Side-chain swaps in a minibinder against a STAS domain protein

Target, a STAS domain protein from Actinomycetes: MIEISTSPATTTLVIAGDLDLAERDQFPEIAARVVGLRRQLLVIDMCRVTFMDSTGAAFLISLADSGRKRGGATVLRGCDDRDLFVLEVCGALDLFRIDVDHRCDPPAGAGAS

Starting binder: SPEREAKIAMLKSLIELDKTAIKGADKAIAKGDQSGEQLAAWKMMRRRFAELKEHLERELREAKA

Co-folded model of the target and the binder:
Amino acid sequence: MIEISTSPATTTLVIAGDLDLAERDQFPEIAARVVGLRRQLLVIDMCRVTFMDSTGAAFLISLADSGRKRGGATVLRGCDDRDLFVLEVCGALDLFRIDVDHRCDPPAGAGAS
Amino acid sequence: SPEREAKIAMLKSLIELDKTAIKGADKAIAKGDQSGEQLAAWKMMRRRFAELKEHLERELREAKA
Repeated sequence: MIEISTSPATTTLVIAGDLDLAERDQFPEIAARVVGLRRQLLVIDMCRVTFMDSTGAAFLISLADSGRKRGGATVLRGCDDRDLFVLEVCGALDLFRIDVDHRCDPPAGAGAS
Repeated sequence: SPEREAKIAMLKSLIELDKTAIKGADKAIAKGDQSGEQLAAWKMMRRRFAELKEHLERELREAKA
């Protein structure tokens, strides 16, 4: 599930569950909405992401690249080591500001991931 | 068509990323310096990336046909 919220300066994208091939059909529509909102800052909240594959990573990279081309920034928060590893393999970790200080709310099963 | 060619290029790029991710997971698994839960997570990641790679390879063959 992907939810979008806005403030005057920020678009926040909250992702829950798997960010993978099964969600790929909705990525173009969400990307178009994010681009159309034209906020200086995109925050991608991954606190509730359970798994990300290369199609999910490509989606995040496309958002960050679009924002950068418009002079904006993209912040990732709530990533685990596997998410960061996938982005590192893609050679794209430098496209993001990683908010290592963000503390996620503890969901039930957080230790099972 | 330009749309078809763009799809083919995207699939090829994702397949190469999947191959690299699988190699990294195999290295992590082979080190064996992790908890059982961490090891299981790397093995699950490896399996899901392998399944995705096979799916994208089928999709690529169909796009080229």

All structures and binding effects here are computed estimates that would need confirming by experiment.

Design 1. Predicted affinity for the L52N variant goes down relative to the starting binder, which serves as the baseline. L52, on the binder's second helix, lies against target L21, D53 and T55. Asparagine keeps D53 and adds a hydrogen bond to target S54, which binder L17 now touches too, but it lets go of L21 and T55. The new polar contact apparently does not repay the lost nonpolar packing, and the swap is dropped.

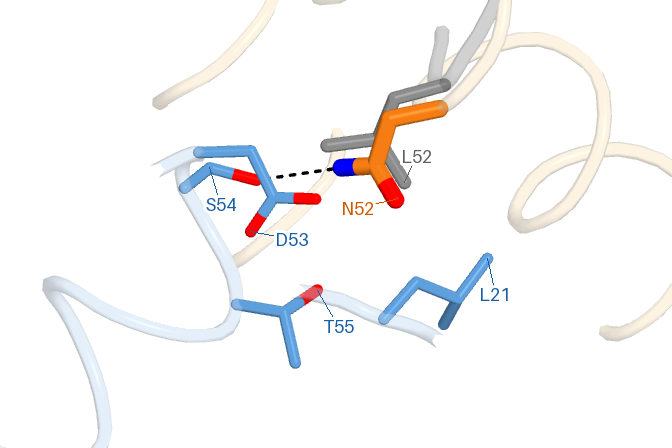
L52N beside target L21, D53, S54 and T55, with the old side chain in gray, the new one in orange and target residues in blue. Throughout, dashed lines are the polar contacts of just the one model drawn; the text goes by what most predictions agree on, which may be fewer bonds.

Design 2. When F49I goes into the binder, predicted affinity falls sharply. F49, also on helix 2, sits among target F51, D53, S54 and V86. The variant cannot be placed reliably on the target, so its contacts are unknown. A plausible reading is that isoleucine, shorter and branched close to the backbone, cannot reach into the space the flat ring fills. F49 stays.

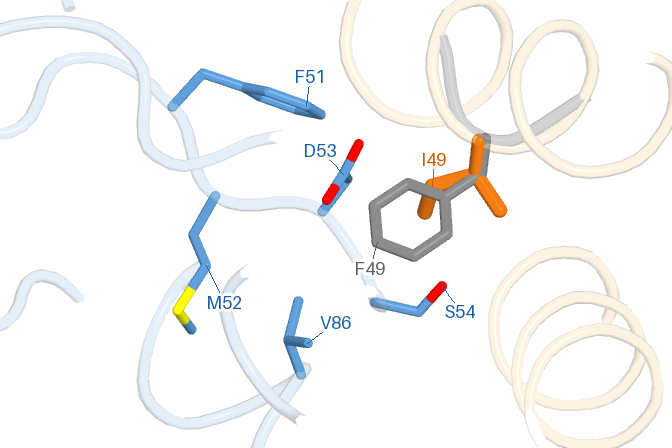
F49I overlaid on the baseline pose, with target F51, M52, D53, S54 and V86.

Design 3. The computed affinity conferred by L17Y and L52Y trails far behind that of the baseline. L17, on helix 1, rests against target C90, while L52 covers the patch around target L21. No dependable complex emerges with the tyrosines. Each adds bulk and a hydroxyl where a compact nonpolar side chain sat, so either could be responsible. Neither is kept.

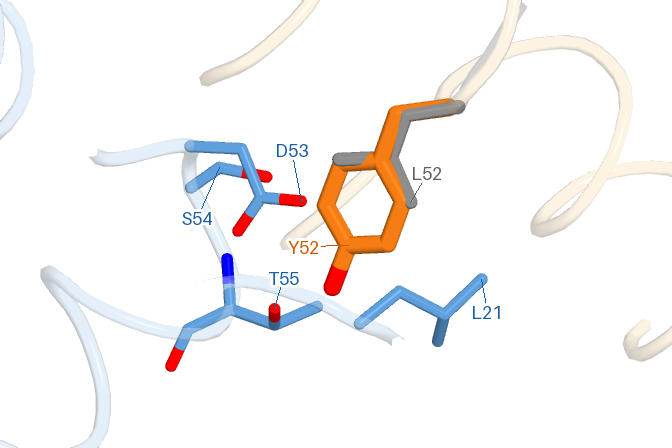
L52Y overlaid on the baseline pose, with target L21, D53, S54 and T55.

Design 4. With H55W in place, the target is predicted to be engaged far worse than by the baseline. H55, on helix 2, leans on target L21, whereas the tryptophan variant has no well-defined binding mode. A larger ring might seem a good partner for leucine, but it may not fit where histidine does. The baseline stands.

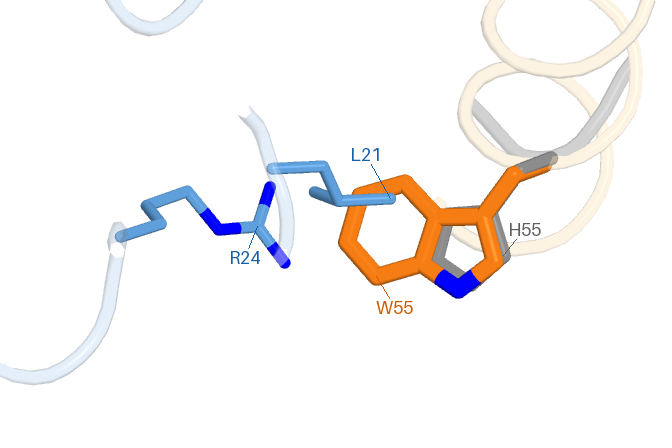
H55W overlaid on the baseline pose, with target L21 and R24.

Design 5. With D18S, the binder is expected to hold the target much less firmly. Binder D18 reaches from helix 1 to make a hydrogen bond with target S54. Serine can form such bonds too, but it is shorter and uncharged, and probably a poorer partner for that residue. The variant's placement is too uncertain to check this, and the aspartate stays.

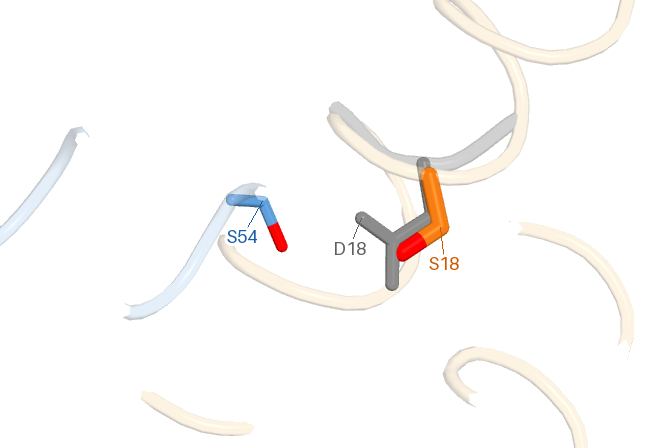
D18S overlaid on the baseline pose, with target S54.

Design 6. Predicted affinity for the variant carrying L14S and D18N goes down steeply. In the baseline, L14 lies against target S54 and T55, a helical turn from binder D18. Serine removes most of that nonpolar surface, and asparagine keeps the shape of aspartate without its charge. With both changed together and no trustworthy structure, their effects cannot be separated. Both are discarded.

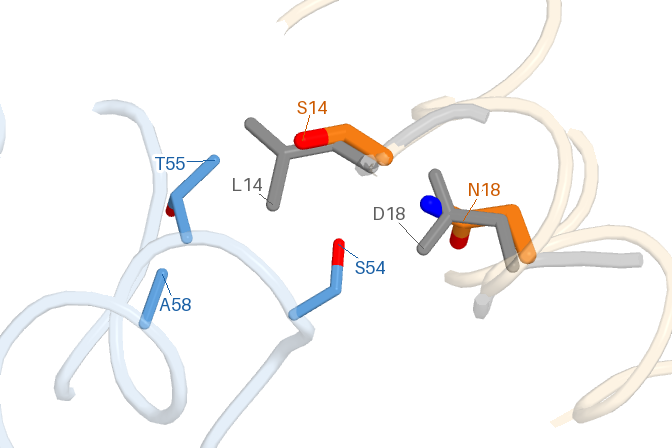
L14S and D18N overlaid on the baseline pose, with target S54, T55 and A58.

Design 7. When L52N and E59W go into the binder together, modelled affinity falls a long way. E59, late in helix 2, forms a salt bridge with target R24 that tryptophan cannot make. The new contacts are unresolved, but L52N alone costs less in design 1, so E59W appears to add damage, perhaps by removing that charge pair. The baseline is unchanged.

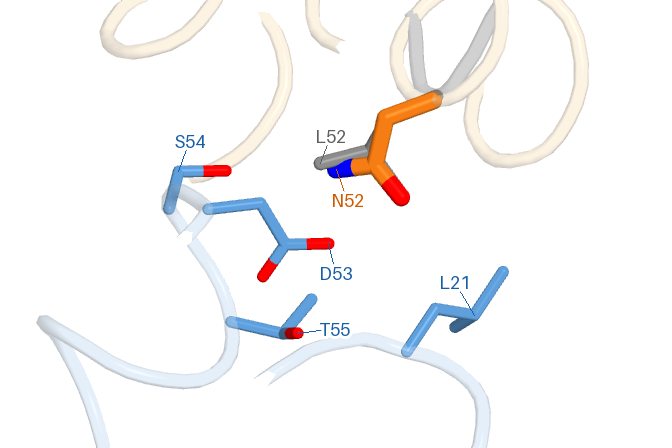
L52N overlaid on the baseline pose, with target L21, D53, S54 and T55.

Design 8. The predicted affinity conferred by H55M trails that of the baseline. Methionine could in principle take over histidine's contact with target L21, but the modelled complex is too doubtful to show whether it does. The loss is milder than with tryptophan, possibly because a flexible chain is easier to accommodate. H55 is retained.

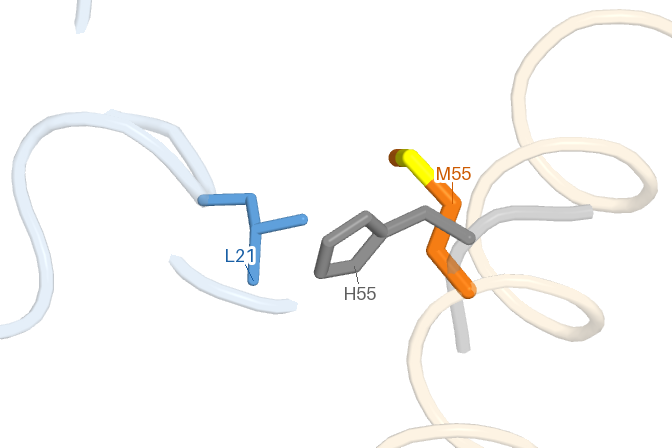
H55M beside target L21.

Design 9. With L52D in place, the computed engagement of the target is far worse than for the baseline, and no clear pose results. Aspartate gives up leucine's nonpolar contact with target L21 and would put a negative charge beside target D53. Repulsion and the cost of burying a charge may explain why it fares worse than neutral asparagine. The swap is dropped.

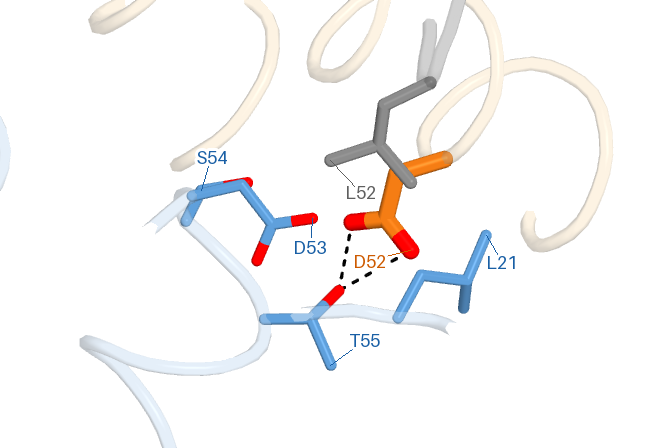
L52D among target L21, D53, S54 and T55.

Design 10. With L17K and A25G, the binder is predicted to hold the target much less firmly. Both positions are on helix 1, where L17 meets target C90 and A25 only grazes target F85. Lysine would bring charge to a nonpolar contact, and glycine may loosen the helix. There is no reliable structure to distinguish these explanations, and neither swap goes forward.

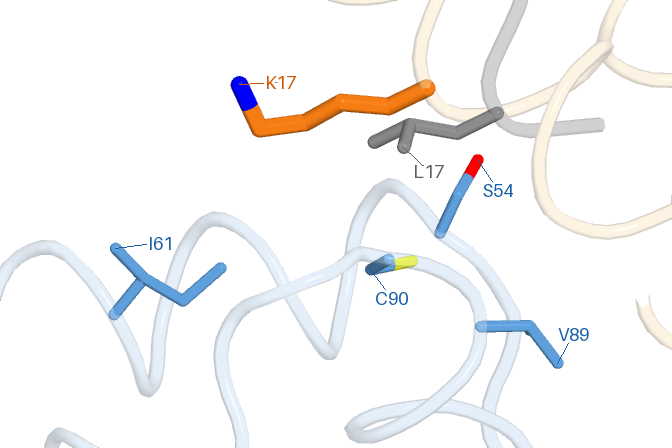
L17K with target S54, I61, V89 and C90.

Design 11. Predicted affinity for the variant with M44Q and L52R goes down heavily, leaving its position on the target uncertain. M44, on helix 2, only brushes target R82, while L52 is well packed. Arginine might be imagined pairing with target D53, but no such benefit appears. The earlier swaps at position 52 make L52R the likelier cause, though it is not tested alone. Both swaps are set aside.

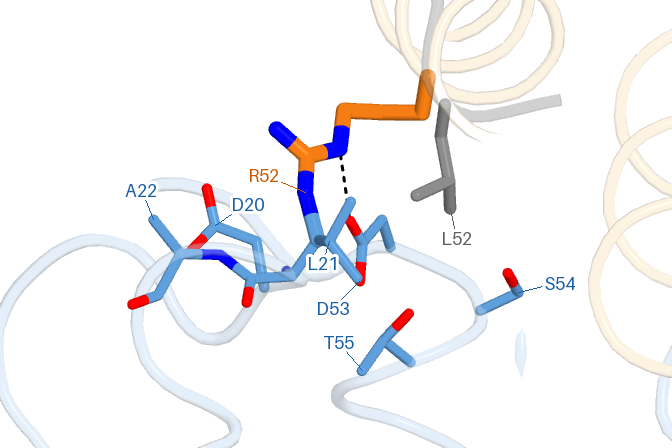
L52R among target D20, L21, A22, D53, S54 and T55.

Design 12. When L11V and A41G go into the binder, predicted affinity rises. L11, on helix 1, has only a glancing contact with target R24, and valine makes no consistent contact at all. On helix 2, position 41 just skims target R82 as either alanine or glycine. The contacts do not explain the gain, and neither swap can be credited alone. Both enter the new baseline.

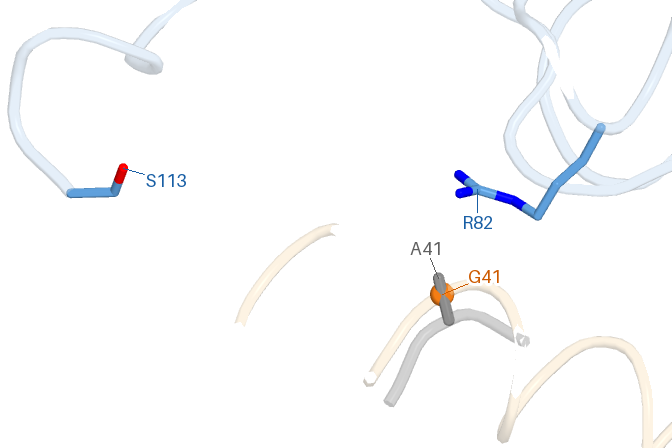
A41G with target R82 and S113.

Design 13. The modelled affinity conferred by L17F and F49E trails that of the baseline. F17 keeps target C90 and trades V89 for A58. E49 stays against target D53 and S54 and hydrogen bonds to the backbone and side chain of S54, but loses target F51 and V86. Binder M45 picks up V86, while binder L14 and D18 lose their contacts with S54. The added hydrogen bonds seem not to offset these losses, although the two swaps are confounded. Neither is kept.

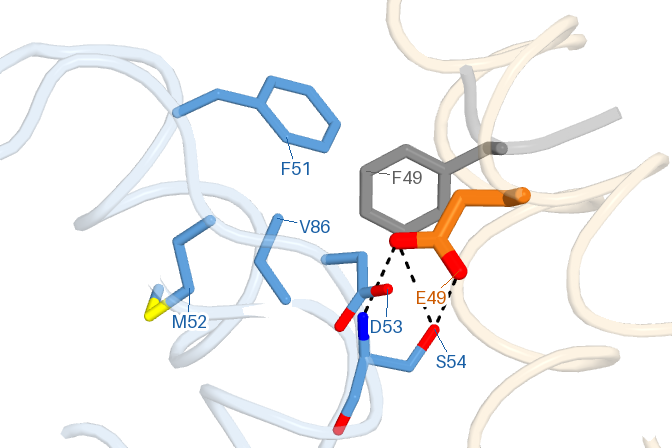
F49E among target F51, M52, D53, S54 and V86.

Design 14. With L52K in place, the target is predicted to be engaged far worse than by the baseline. Leucine's packing around target L21 and D53 gives way to a complex that cannot be modelled with confidence. Since both lysine and aspartate do badly, the position probably needs a well-fitting nonpolar side chain, despite the acidic residues nearby. L52 stays.

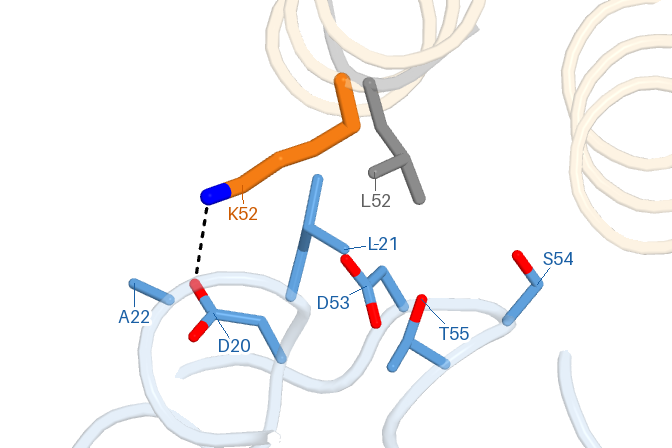
L52K among target D20, L21, A22, D53, S54 and T55.

Design 15. With G41F, the binder is predicted to hold the target much more firmly. Glycine hardly reaches target R82, whereas phenylalanine lies against both R82 and F85. An aromatic ring suits the flat end of arginine as well as another ring, which likely accounts for much of the gain. The pose also shifts: binder L17 gains target A58 and I61, binder T20 gains target C90, both leave target V89, and binder L14 leaves target S54. F41 joins the baseline.

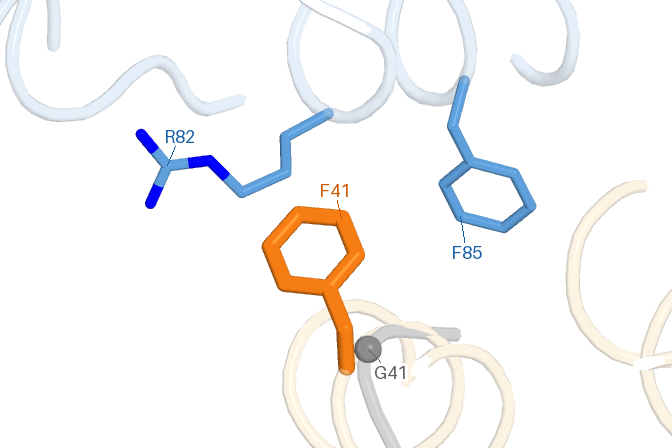
G41F with target R82 and F85, the previous binder superimposed on the new pose.

Design 16. Predicted affinity for the variant with W42Q and L56F goes up. Both positions are on helix 2. Glutamine keeps the contact that W42 makes with target F85. L56 only just reaches target R24, while F56 settles against target L21 and T55. Elsewhere, binder A28 gains target F85 and binder M44 gains target F51. Fuller coverage of the L21 patch is a reasonable explanation, but neither swap is isolated. Both are carried forward.

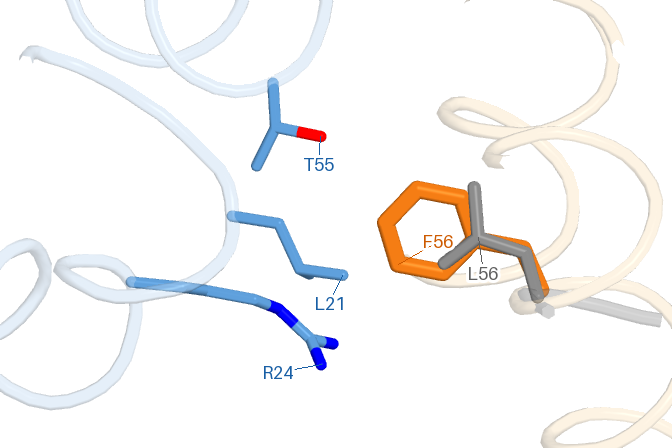
L56F with target L21, R24 and T55.

Design 17. When E59L goes into the binder, computed affinity falls sharply, and no convincing pose remains. Leucine cannot replace glutamate's salt bridge with target R24. This single swap supports the suggestion from design 7 that the charge pair matters and that a hydrophobic side chain is no substitute. E59 is retained.

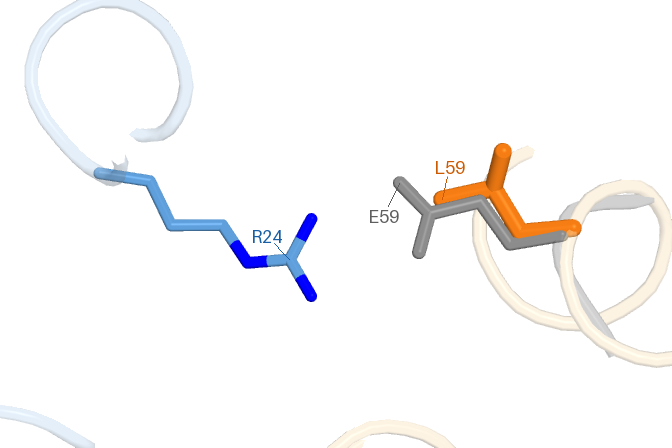
E59L overlaid on the baseline pose, with target R24.

Design 18. The predicted affinity conferred by F56Y roughly equals that of the baseline. Tyrosine keeps the contact with target L21, adds one with R24, and exchanges packing against T55 for a hydrogen bond to it. The site seems to accept either ring, with no net benefit from the hydroxyl. The baseline keeps F56.

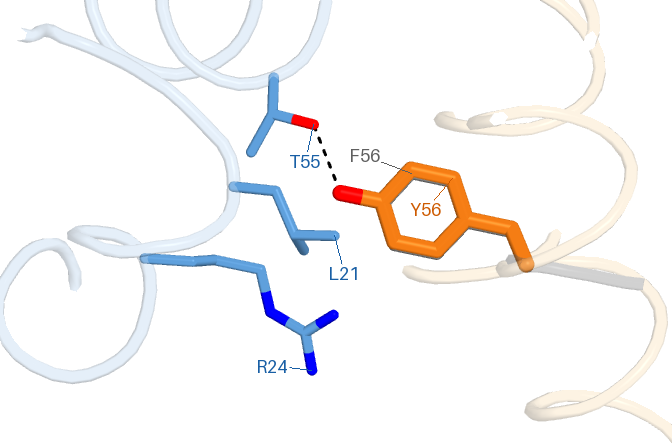
F56Y with target L21, R24 and T55.

Design 19. With M10E in place, the target is expected to be engaged about as well as by the baseline. M10, on helix 1, lies at the fringe of target R24, and glutamate turns that into a salt bridge. The bridge may add little because R24 already has binder E59 as a partner, or because water competes for both charges. The swap is not kept.

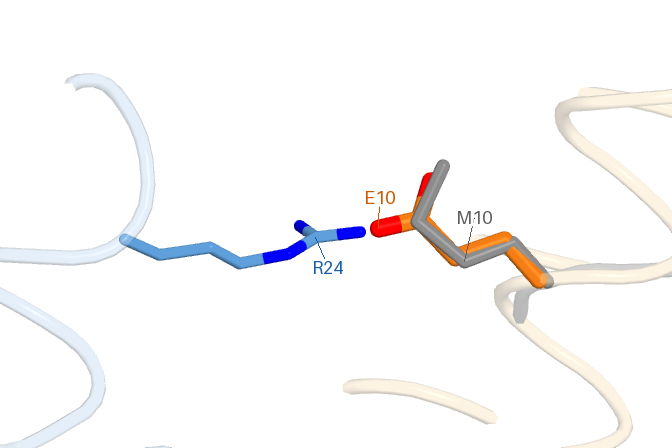
M10E beside target R24.

The best of the series is design 16, which carries L11V, A41F (by way of glycine), W42Q and L56F, and has a predicted affinity far above that of the starting binder.

Its sequence: SPEREAKIAMVKSLIELDKTAIKGADKAIAKGDQSGEQLAFQKMMRRRFAELKEHFERELREAKA

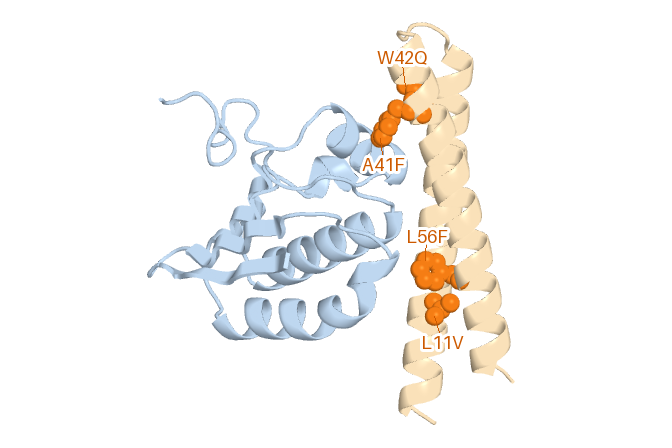
The whole final complex, with the target in pale blue, the binder in pale orange and the side chains that differ from the start as orange spheres.

Against this target, the predictions favor a binder that covers its nonpolar patches with well-fitted side chains, mostly from helix 2. In the confidently modelled final complex, binder F49 meets target S54, V86 and V89, while binder L52, H55 and F56 gather around target L21. Phenylalanine is preferred at 49, leucine at 52 and histidine at 55, and either phenylalanine or tyrosine serves at 56. An aromatic ring at 41, against target R82 and F85, gives the clearest gain from one swap. Binder A28 and Q42 also touch F85, and binder M44 and M45 cover target F51. From helix 1, L17 lies against target S54, A58, I61 and C90, and A21 against target V89.

The predictions also favor acidic side chains at binder D18, which hydrogen bonds to target S54, and at binder E59, which pairs with target R24. Binder R48 forms a salt bridge with target D53, though no swap tests its worth. They disfavor polar or charged residues at 52, isoleucine at 49, tryptophan or methionine at 55, serine at 18 and hydrophobic residues at 59. New hydrogen bonds and salt bridges bring no predicted gain in this series, and the designs that acquire them while giving up packing at 49 or 52 come out worse.